# Antibody Fv design against a Paracoccus enoyl-CoA hydratase

The target is enoyl-CoA hydratase from Paracoccus, possibly a single domain of it: MNRTRAGLMIAVLILAACRFPTDPDHTAQSVEGGTLKVGALTPLETTDRTAVERIAAAFDADLRIIENDPHRLFAMLEEGSVQIVAGNIPEDTPFKSSVALTDPIGDLRLSGETKQRVLAVKQGENAFLIRVNRALARSAHE

The starting Fv, with heavy (HC) and light (LC) chains each numbered sequentially: VH: QVQLVQSGAEVKKPGASVKVSCKASGYTFTDYSISWVRQAPGQGLEWMGVIVAGHTPKYAQKLQGRVTMTTDTSTSTAYMELRSLRSDDTAVYYCARLEILKMGVWGQGTTVTVSS VL: DIQMTQSPSSLSASVGDRVTITCRASEDVYNWLSWYQQKPGKAPKLLIYAANYLGTGVPSRFSGSGSGTDFTLTISSLQPEDFATYYCQQFVDLYTFGQGTKLEIK

Predicted starting complex, target first:
Amino acid sequence: MNRTRAGLMIAVLILAACRFPTDPDHTAQSVEGGTLKVGALTPLETTDRTAVERIAAAFDADLRIIENDPHRLFAMLEEGSVQIVAGNIPEDTPFKSSVALTDPIGDLRLSGETKQRVLAVKQGENAFLIRVNRALARSAHE
Amino acid sequence: QVQLVQSGAEVKKPGASVKVSCKASGYTFTDYSISWVRQAPGQGLEWMGVIVAGHTPKYAQKLQGRVTMTTDTSTSTAYMELRSLRSDDTAVYYCARLEILKMGVWGQGTTVTVSS
Amino acid sequence: DIQMTQSPSSLSASVGDRVTITCRASEDVYNWLSWYQQKPGKAPKLLIYAANYLGTGVPSRFSGSGSGTDFTLTISSLQPEDFATYYCQQFVDLYTFGQGTKLEIK
Repeated sequence: MNRTRAGLMIAVLILAACRFPTDPDHTAQSVEGGTLKVGALTPLETTDRTAVERIAAAFDADLRIIENDPHRLFAMLEEGSVQIVAGNIPEDTPFKSSVALTDPIGDLRLSGETKQRVLAVKQGENAFLIRVNRALARSAHE
Repeated sequence: QVQLVQSGAEVKKPGASVKVSCKASGYTFTDYSISWVRQAPGQGLEWMGVIVAGHTPKYAQKLQGRVTMTTDTSTSTAYMELRSLRSDDTAVYYCARLEILKMGVWGQGTTVTVSS
Repeated sequence: DIQMTQSPSSLSASVGDRVTITCRASEDVYNWLSWYQQKPGKAPKLLIYAANYLGTGVPSRFSGSGSGTDFTLTISSLQPEDFATYYCQQFVDLYTFGQGTKLEIK
């Protein structure tokens, strides 16, 4: 019984280590039990606010909203001063080459179109992004 | 009180350079971007670029190669240098602090006159 | 660069009139748009941000609407101090301004 479970746990840990390199900035670790800082590109609508609140809860973190212009907020994302940028970001955002995007968090209505709404995180923080997407997916378990 | 105070008016010849300063007070300088905007006589506002301390500036495409924006965090001062001046660079030059989707605080403006 | 085109370029109106000024973006700018008022010899003053949020201390006769590529600034009852030039600005990339709309007294 214990050898079979120990072997399974070792195999799972090895596969996780081989498939997901360490995040350069260790964002998930820094947010866990601390503060999730979210840059707001626009005053947050309910969909965006609810999403970031769920992420903060999943990390057992206090949520802090920082409002600023896009240039400053994306600079803060690169610095690690904010971990998420939010505020009516469509999936086809012109920032797509500079950031990593979350799975859709809802709809975004624009000029005669409905697009998918997303959040932005720093490129290369892949373990953080995976945990963020898991938090966004688990609404049925509350 | 948040303030931006710019350097005084300048008269330059074509081919010269000008460097305008913008001293910030009343807030943490590194927390906000500074943008530069110019306005030629009788013309509209022209966005020139944006800078935040420690990061690469972004410039308006038409000014790329002639403009340099820098900051000095020890004096809370932003600078805009425009090189290879032409007569159509005659304008009032403003600095402004960027906030959420707005330029909320503006400097008083610096008149730069380029004449032969 | 994203081009911002205002319409009309100028207009004349009387005190008490309802005035609308439009701004069209060459690309989708979502709600990342602001409006400014500028009087001669002065720096611009913020009126509206995020398409429809009123700036601090701005009179309620000013309002903004629109999203995507088409935006409107409305002055519901024009006052003598409202004769100025008005600019829109986008915040998606390279923060370009519209060319301006000059509002003159009739």

The structures and binding effects described here, however plausible, are computed predictions and have not been measured.

## Trial 1: HC leucine 98 to proline and leucine 101 to alanine

Both positions lie in CDR-H3, where HC Leu98 rests against target Asp69 and HC Leu101 against target Leu41 and Thr42. The pair is predicted to strengthen binding, and this design becomes the incumbent.

HC Pro98 keeps the Asp69 contact, while HC Ala101 only grazes Leu41. Nearby, LC Trp32 gains a hydrogen bond to the target Gly87 backbone, though LC Tyr30 and Phe91 each give up some packing. Proline may stiffen the loop and alanine may relieve crowding, but their contributions cannot be separated.

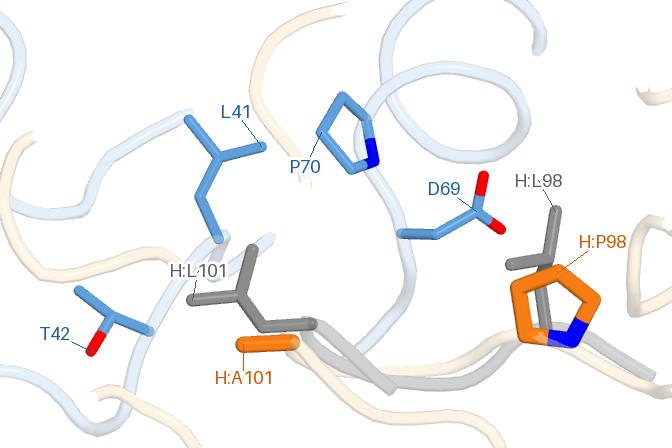
HC leucine 98 to proline and leucine 101 to alanine beside target Leu41, Thr42, Asp69 and Pro70, with old side chains gray, new ones orange and target residues blue. In every panel, a dashed line is a polar contact in that particular model; the discussion ignores those that don't recur across predictions.

## Trial 2: LC tyrosine 30 to leucine and tryptophan 32 to leucine

In CDR-L1, LC Tyr30 lies against target Pro90 and Leu110. LC Trp32 spans target Leu41, Thr42, Pro70 and Phe95 and bonds to the Gly87 backbone. Predicted binding is improved, so both leucines join the incumbent.

LC Leu30 meets Pro90 and Pro94, LC Leu32 retains Leu41 and Phe95, and LC Val92 now reaches Pro94 and Phe95. Smaller aliphatic side chains may let the light chain settle onto this nonpolar patch, outweighing the lost hydrogen bonds from LC Trp32 and Asn31.

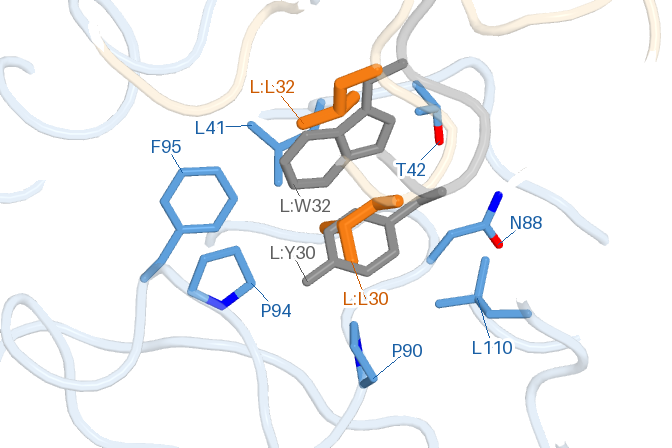
LC tyrosine 30 to leucine and tryptophan 32 to leucine, with target Leu41, Pro90, Pro94, Phe95 and Leu110.

## Trial 3: LC leucine 32 to isoleucine and tyrosine 95 to lysine

LC Leu32 touches target Leu41 and Phe95. LC Tyr95, in CDR-L3, covers target Asp69 and Pro70 and hydrogen-bonds to Asp69 and the His71 backbone. Predicted binding is sharply reduced, and the incumbent stays.

LC Ile32 trades Phe95 for Pro70. LC Lys95 forms a salt bridge with Asp69 but loses Pro70 and His71. One likely explanation is that the ion pair does not repay the cost of stripping water from a charged group at this site.

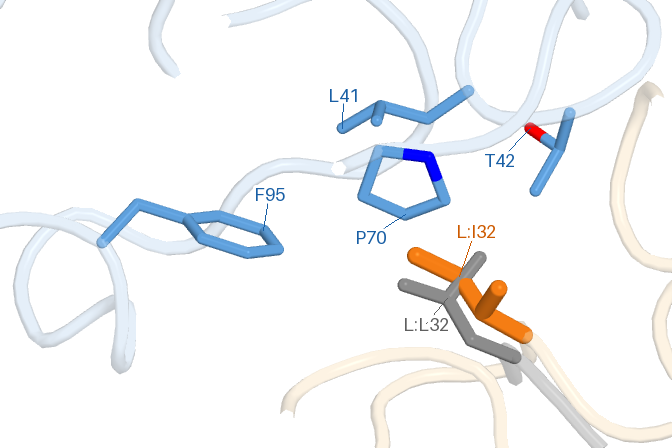
LC leucine 32 to isoleucine, with target Leu41, Thr42, Pro70 and Phe95.

## Trial 4: LC leucine 30 to serine and asparagine 31 to aspartate

LC Leu30 sits on target Pro90 and Pro94, while its CDR-L1 neighbor Asn31 only brushes target Thr42 and Asn88. Predicted binding is essentially unchanged, and neither substitution is kept.

LC Ser30 exchanges the proline packing for a hydrogen bond to the Asn88 backbone. LC Asp31 contacts Thr42 and bonds to Asn88, but brings its negative charge near target Glu45. The polar gains may simply offset the lost packing and the repulsion.

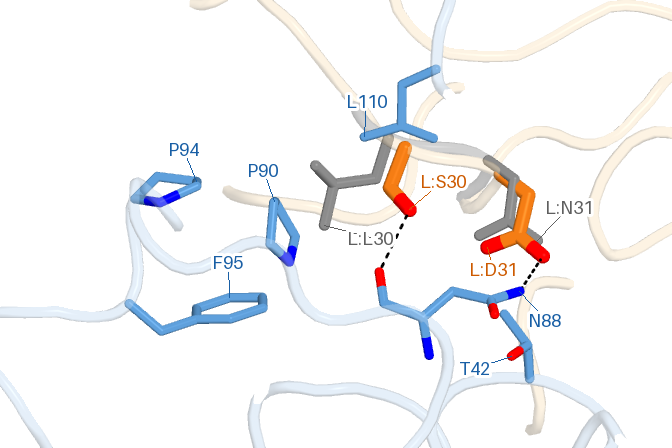
LC leucine 30 to serine and asparagine 31 to aspartate, with target Thr42, Asn88, Pro90 and Pro94.

## Trial 5: LC leucine 32 to glutamate and tyrosine 95 to aspartate

These substitutions replace the leucine against target Leu41 and Phe95 and the tyrosine across target Asp69, Pro70 and His71. They are predicted to weaken binding and are discarded.

LC Glu32 lies on Leu41 and Pro70, nonpolar partners that offer a carboxylate little. LC Asp95 hydrogen-bonds to His71 but leaves Asp69 and Pro70. Both designs with a charge at LC 95 have now fared worse, although both also changed LC 32.

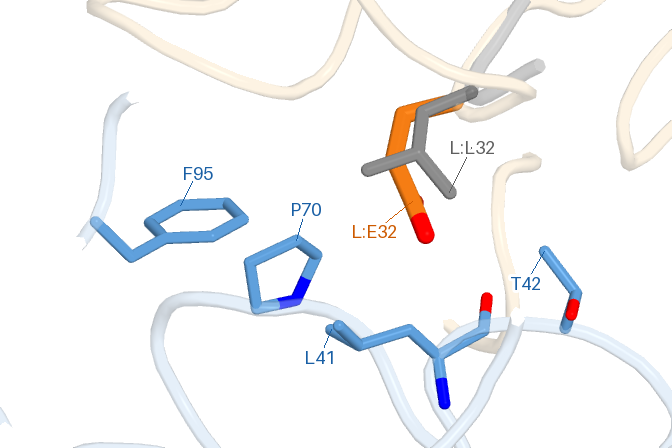
LC leucine 32 to glutamate, with target Leu41, Thr42, Pro70 and Phe95.

## Trial 6: HC histidine 55 to arginine and isoleucine 100 to glutamate

HC His55, in CDR-H2, contacts Ala75 and Glu79 on a target helix and hydrogen-bonds to the glutamate. HC Ile100, in CDR-H3, touches target Leu41, Thr42, Pro43 and Glu67. The pair leaves predicted binding about the same, so the incumbent stands.

HC Arg55 keeps only Ala75. HC Glu100 loses Leu41 and places its charge close to Glu67. The contacts look poorer and do not explain the tolerance.

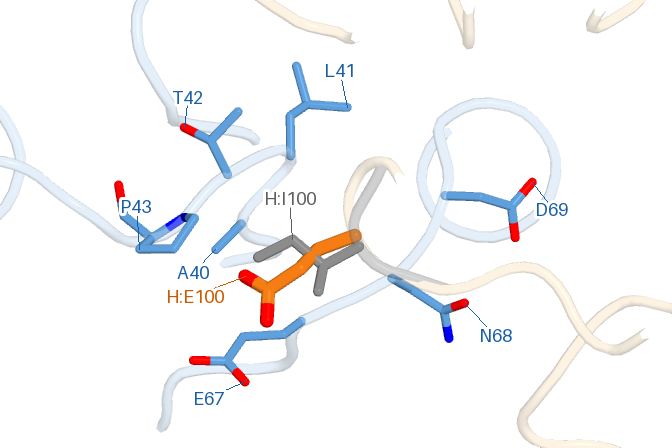
HC isoleucine 100 to glutamate, with target Leu41, Thr42, Pro43 and Glu67.

## Trial 7: LC asparagine 31 to threonine and tyrosine 95 to methionine

LC Asn31 is in marginal contact with target Thr42 and Asn88, whereas LC Tyr95 engages target Asp69, Pro70 and His71. Predicted binding is effectively unchanged, and the incumbent is retained.

LC Thr31 remains peripheral. LC Met95 lies against Asp69 without the tyrosine's hydrogen bonds, while LC Phe91 picks up Pro70 and HC Glu99 makes a backbone-to-backbone bond with Asp69. The tyrosine thus appears replaceable, which suggests that charge mattered more in trials 3 and 5 than the loss of its hydroxyl.

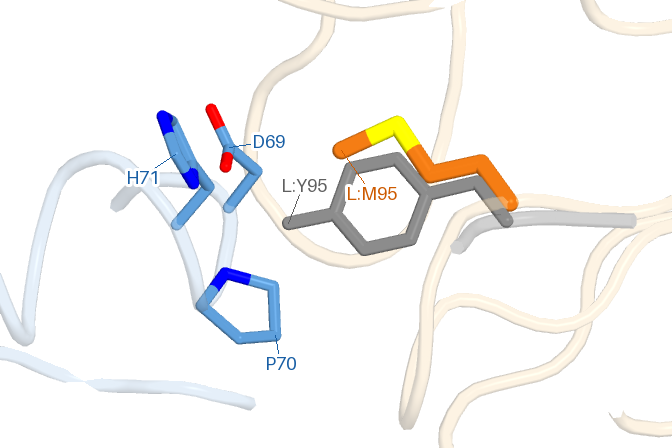
LC tyrosine 95 to methionine, with target Asp69, Pro70 and His71.

## Trial 8: LC asparagine 31 to valine and leucine 32 to isoleucine

LC Asn31 skims target Thr42 and Asn88, and LC Leu32 bridges target Leu41 and Phe95. With both replaced, predicted binding stays about level, and the design is not adopted.

LC Val31 rests on Asn88, and LC Ile32 holds Phe95 but not Leu41. Since isoleucine is tolerated here, LC Lys95 becomes the likelier cause of the large loss in trial 3.

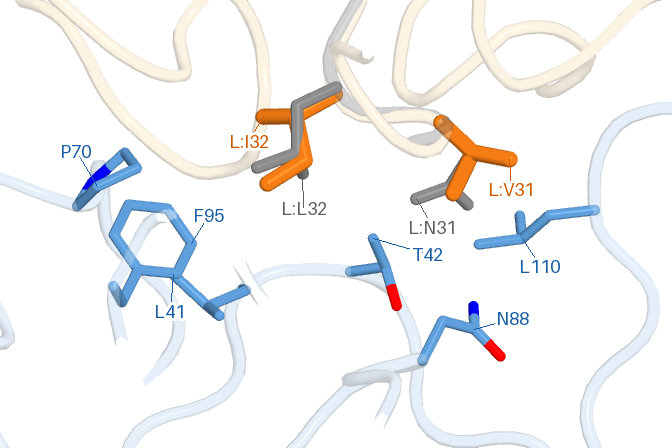
LC asparagine 31 to valine and leucine 32 to isoleucine, with target Leu41, Thr42, Asn88 and Phe95.

## Trial 9: HC threonine 30 to glutamine and histidine 55 to tryptophan

HC Thr30, in CDR-H1, hydrogen-bonds through its backbone to target Arg72, and HC His55 lies on target Ala75 and Glu79. Predicted binding is little changed, and the incumbent remains.

HC Gln30 keeps the bond, as expected for a main-chain interaction. HC Trp55 preserves the histidine's contacts and extends to target Glu78, while HC Val52 loses target His71. Covering more of this probably exposed helix face seems to add little.

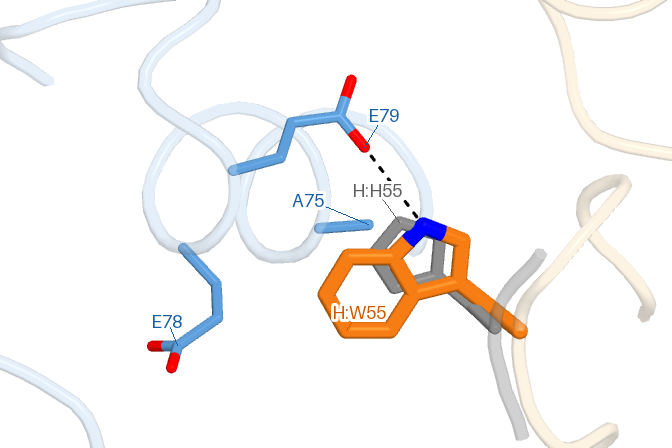
HC histidine 55 to tryptophan, with target Ala75, Glu78 and Glu79.

## Trial 10: HC threonine 30 to aspartate and LC leucine 32 to lysine

HC Thr30 supplies the backbone bond to target Arg72, and LC Leu32 the packing against target Leu41 and Phe95. Predicted binding is roughly unchanged, so neither substitution carries forward.

HC Asp30 maintains the backbone bond. LC Lys32 moves to target Thr42 and hydrogen-bonds to the backbones of Gly87 and Asn88, while LC Asp28 loses its salt bridge to target Lys115. The long lysine side chain may be tolerated because it finds polar partners beside the nonpolar patch.

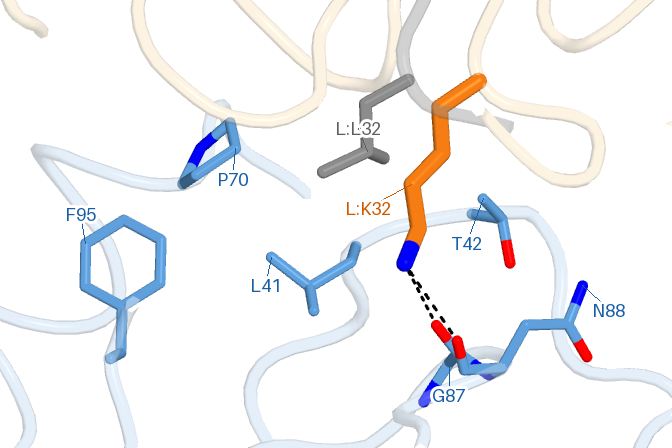
LC leucine 32 to lysine, with target Leu41, Thr42, Gly87, Asn88 and Phe95.

## Trial 11: HC histidine 55 to arginine and isoleucine 100 to glycine

HC His55 bonds to target Glu79 beside Ala75, and HC Ile100 spreads over target Leu41 to Pro43 and Glu67. Together the substitutions leave predicted binding about where it was, and the incumbent holds.

This time HC Arg55 forms a salt bridge with Glu79. HC Gly100 gives up the side-chain packing but makes a backbone-to-backbone hydrogen bond with target Asn68. Either the new bonds compensate, or the isoleucine contributes less than its contacts suggest.

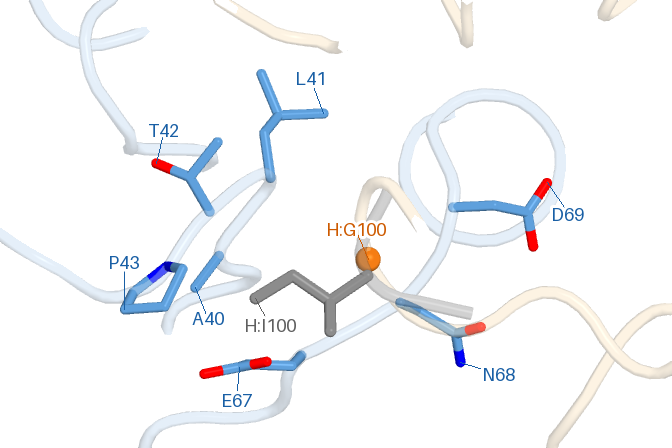
HC isoleucine 100 to glycine, with target Leu41, Thr42, Pro43, Glu67 and Asn68.

## Trial 12: HC aspartate 31 to asparagine and alanine 101 to glutamine

The backbone of HC Asp31, in CDR-H1, bonds to target Asn68 and Arg72, while HC Ala101 scarcely reaches target Leu41. The combination is predicted to weaken binding and is set aside.

HC Asn31 keeps those bonds and HC Gln101 adds one to the Leu41 backbone, though HC Val52 loses target His71. The contacts do not readily explain the drop. Removing a negative charge near Arg72 could matter, as could restoring bulk at HC 101, which would agree with trial 1.

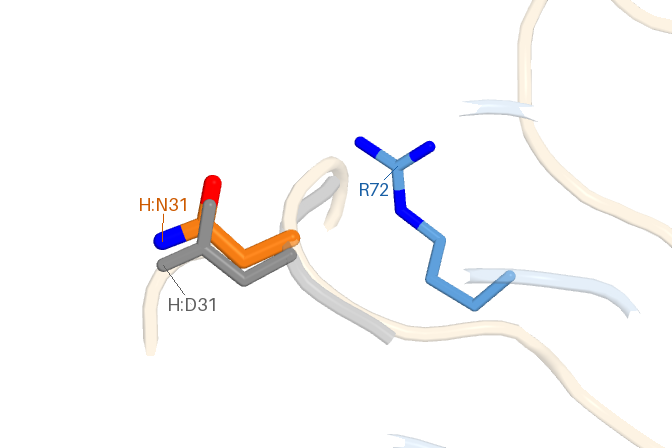
HC aspartate 31 to asparagine, with target Arg72.

## Trial 13: HC threonine 30 to aspartate and isoleucine 100 to alanine

HC Thr30 meets target Arg72 through its main chain, and HC Ile100 contacts target Leu41 to Pro43 and Glu67. Predicted binding is again about unchanged, leaving the incumbent in place.

HC Asp30 retains the Arg72 bond, and HC Ala100 touches only Glu67 and Asn68 on the target. With glutamate, glycine and alanine all accommodated, HC 100 appears not to need a large hydrophobic side chain.

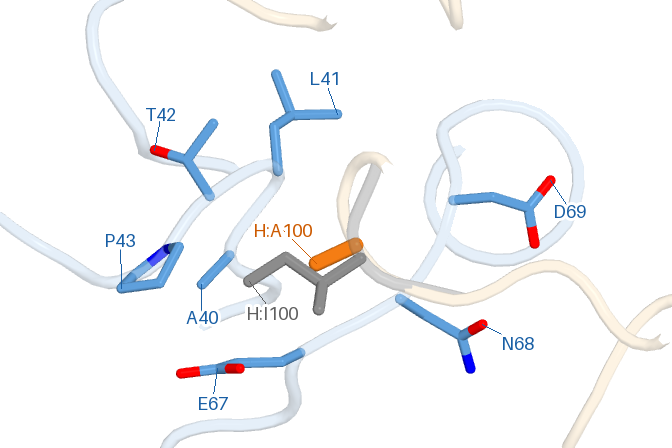
HC isoleucine 100 to alanine, with target Leu41, Thr42, Pro43, Glu67 and Asn68.

## Trial 14: HC threonine 56 to valine and LC tyrosine 49 to glutamine

HC Thr56, in CDR-H2, lightly touches target His71, and the framework residue LC Tyr49 just reaches target Pro43. Predicted binding is reduced, and both substitutions are dropped.

Neither new side chain makes a persistent target contact, and HC Val52 loses His71. Such small losses explain the result poorly, particularly as the Val52 contact also vanished in trial 9 without penalty. One or both original residues may help support the binding loops.

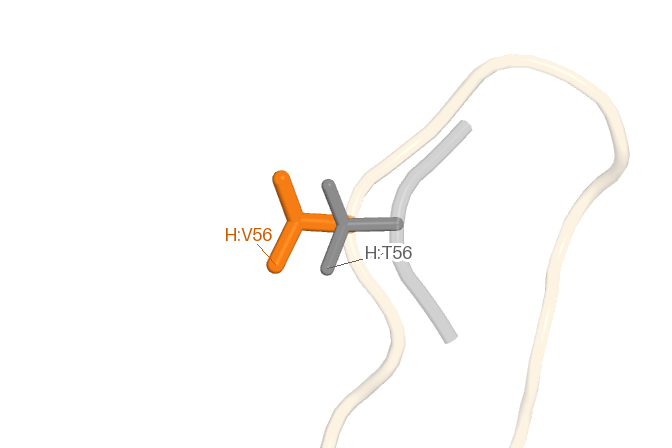
HC threonine 56 to valine, with no target residue near enough to be drawn.

## Trial 15: LC leucine 32 to proline and alanine 50 to glycine

LC Leu32 contacts target Leu41 and Phe95, and LC Ala50, in CDR-L2, sits against target Thr42. Predicted binding is largely unchanged, and the incumbent is kept.

Both new residues lose steady contact with the target, and LC Ser67 loses its bonds to target Ser111. HC Val52 gains target Ala75, and LC Asp28 gains target Leu110 while approaching the like-charged Glu113. These shifts do not account for the tolerance, but the result suggests that shedding tryptophan's bulk could have mattered more in trial 2 than the leucine's own packing.

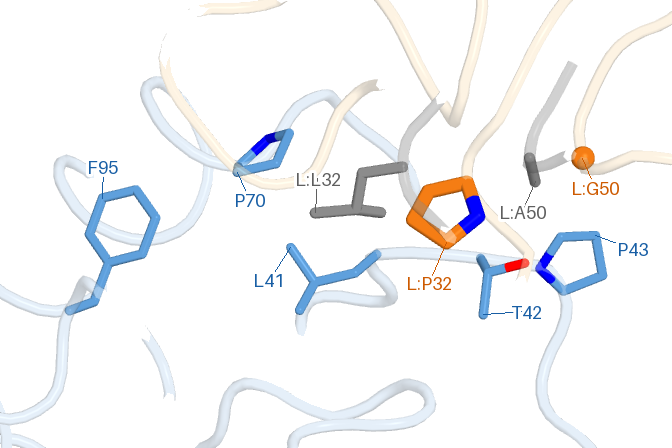
LC leucine 32 to proline and alanine 50 to glycine, with target Leu41, Thr42, Pro43 and Phe95.

## The final design

The best design comes from trial 2 and carries HC Pro98, HC Ala101, LC Leu30 and LC Leu32. Its predicted binding is improved over the starting Fv, and its interface is modelled with confidence.

Its sequence is: VH: QVQLVQSGAEVKKPGASVKVSCKASGYTFTDYSISWVRQAPGQGLEWMGVIVAGHTPKYAQKLQGRVTMTTDTSTSTAYMELRSLRSDDTAVYYCARPEIAKMGVWGQGTTVTVSS VL: DIQMTQSPSSLSASVGDRVTITCRASEDVLNLLSWYQQKPGKAPKLLIYAANYLGTGVPSRFSGSGSGTDFTLTISSLQPEDFATYYCQQFVDLYTFGQGTKLEIK

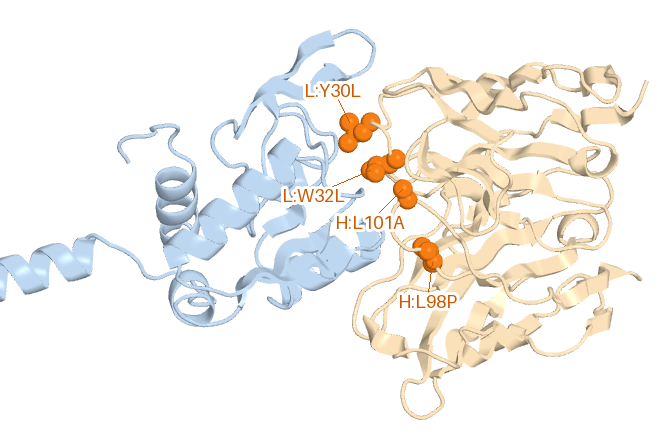
The whole final complex, with the target pale blue, the binder pale orange and side chains that differ from the start as orange spheres.

## What this target wants from a binder

The modelled interface centers on target Asn68 to Arg72. The backbones of HC 30 and 31 bond to Arg72, HC Tyr32 lies on Asn68, HC Ser33 and Pro98 meet Asp69, and HC Val50, Val52 and Lys58 surround His71. LC Tyr95 spans Asp69 to His71. Here the predictions favor a sizeable uncharged residue at LC 95, either tyrosine or methionine, and disfavor lysine or aspartate, even when a salt bridge forms.

Around target Leu41, Pro90, Pro94 and Phe95, the predictions favor less bulk: leucines at LC 30 and 32 in place of aromatics, alongside LC Val92, and alanine at HC 101 paired with proline at HC 98. At the edge, LC Asp28 pairs with target Lys115 and LC Ser67 bonds to target Ser111, although designs lacking these bonds are predicted to bind comparably.

HC 30, 55 and 100 and LC 30 to 32 accept varied side chains with no further predicted gain. The predictions favor keeping HC Asp31 with Ala101 and HC Thr56 with LC Tyr49, and avoiding the acidic pair at LC 32 and 95. Because every substitution was tested with a partner, these preferences are firmer for the pairs than for any single residue.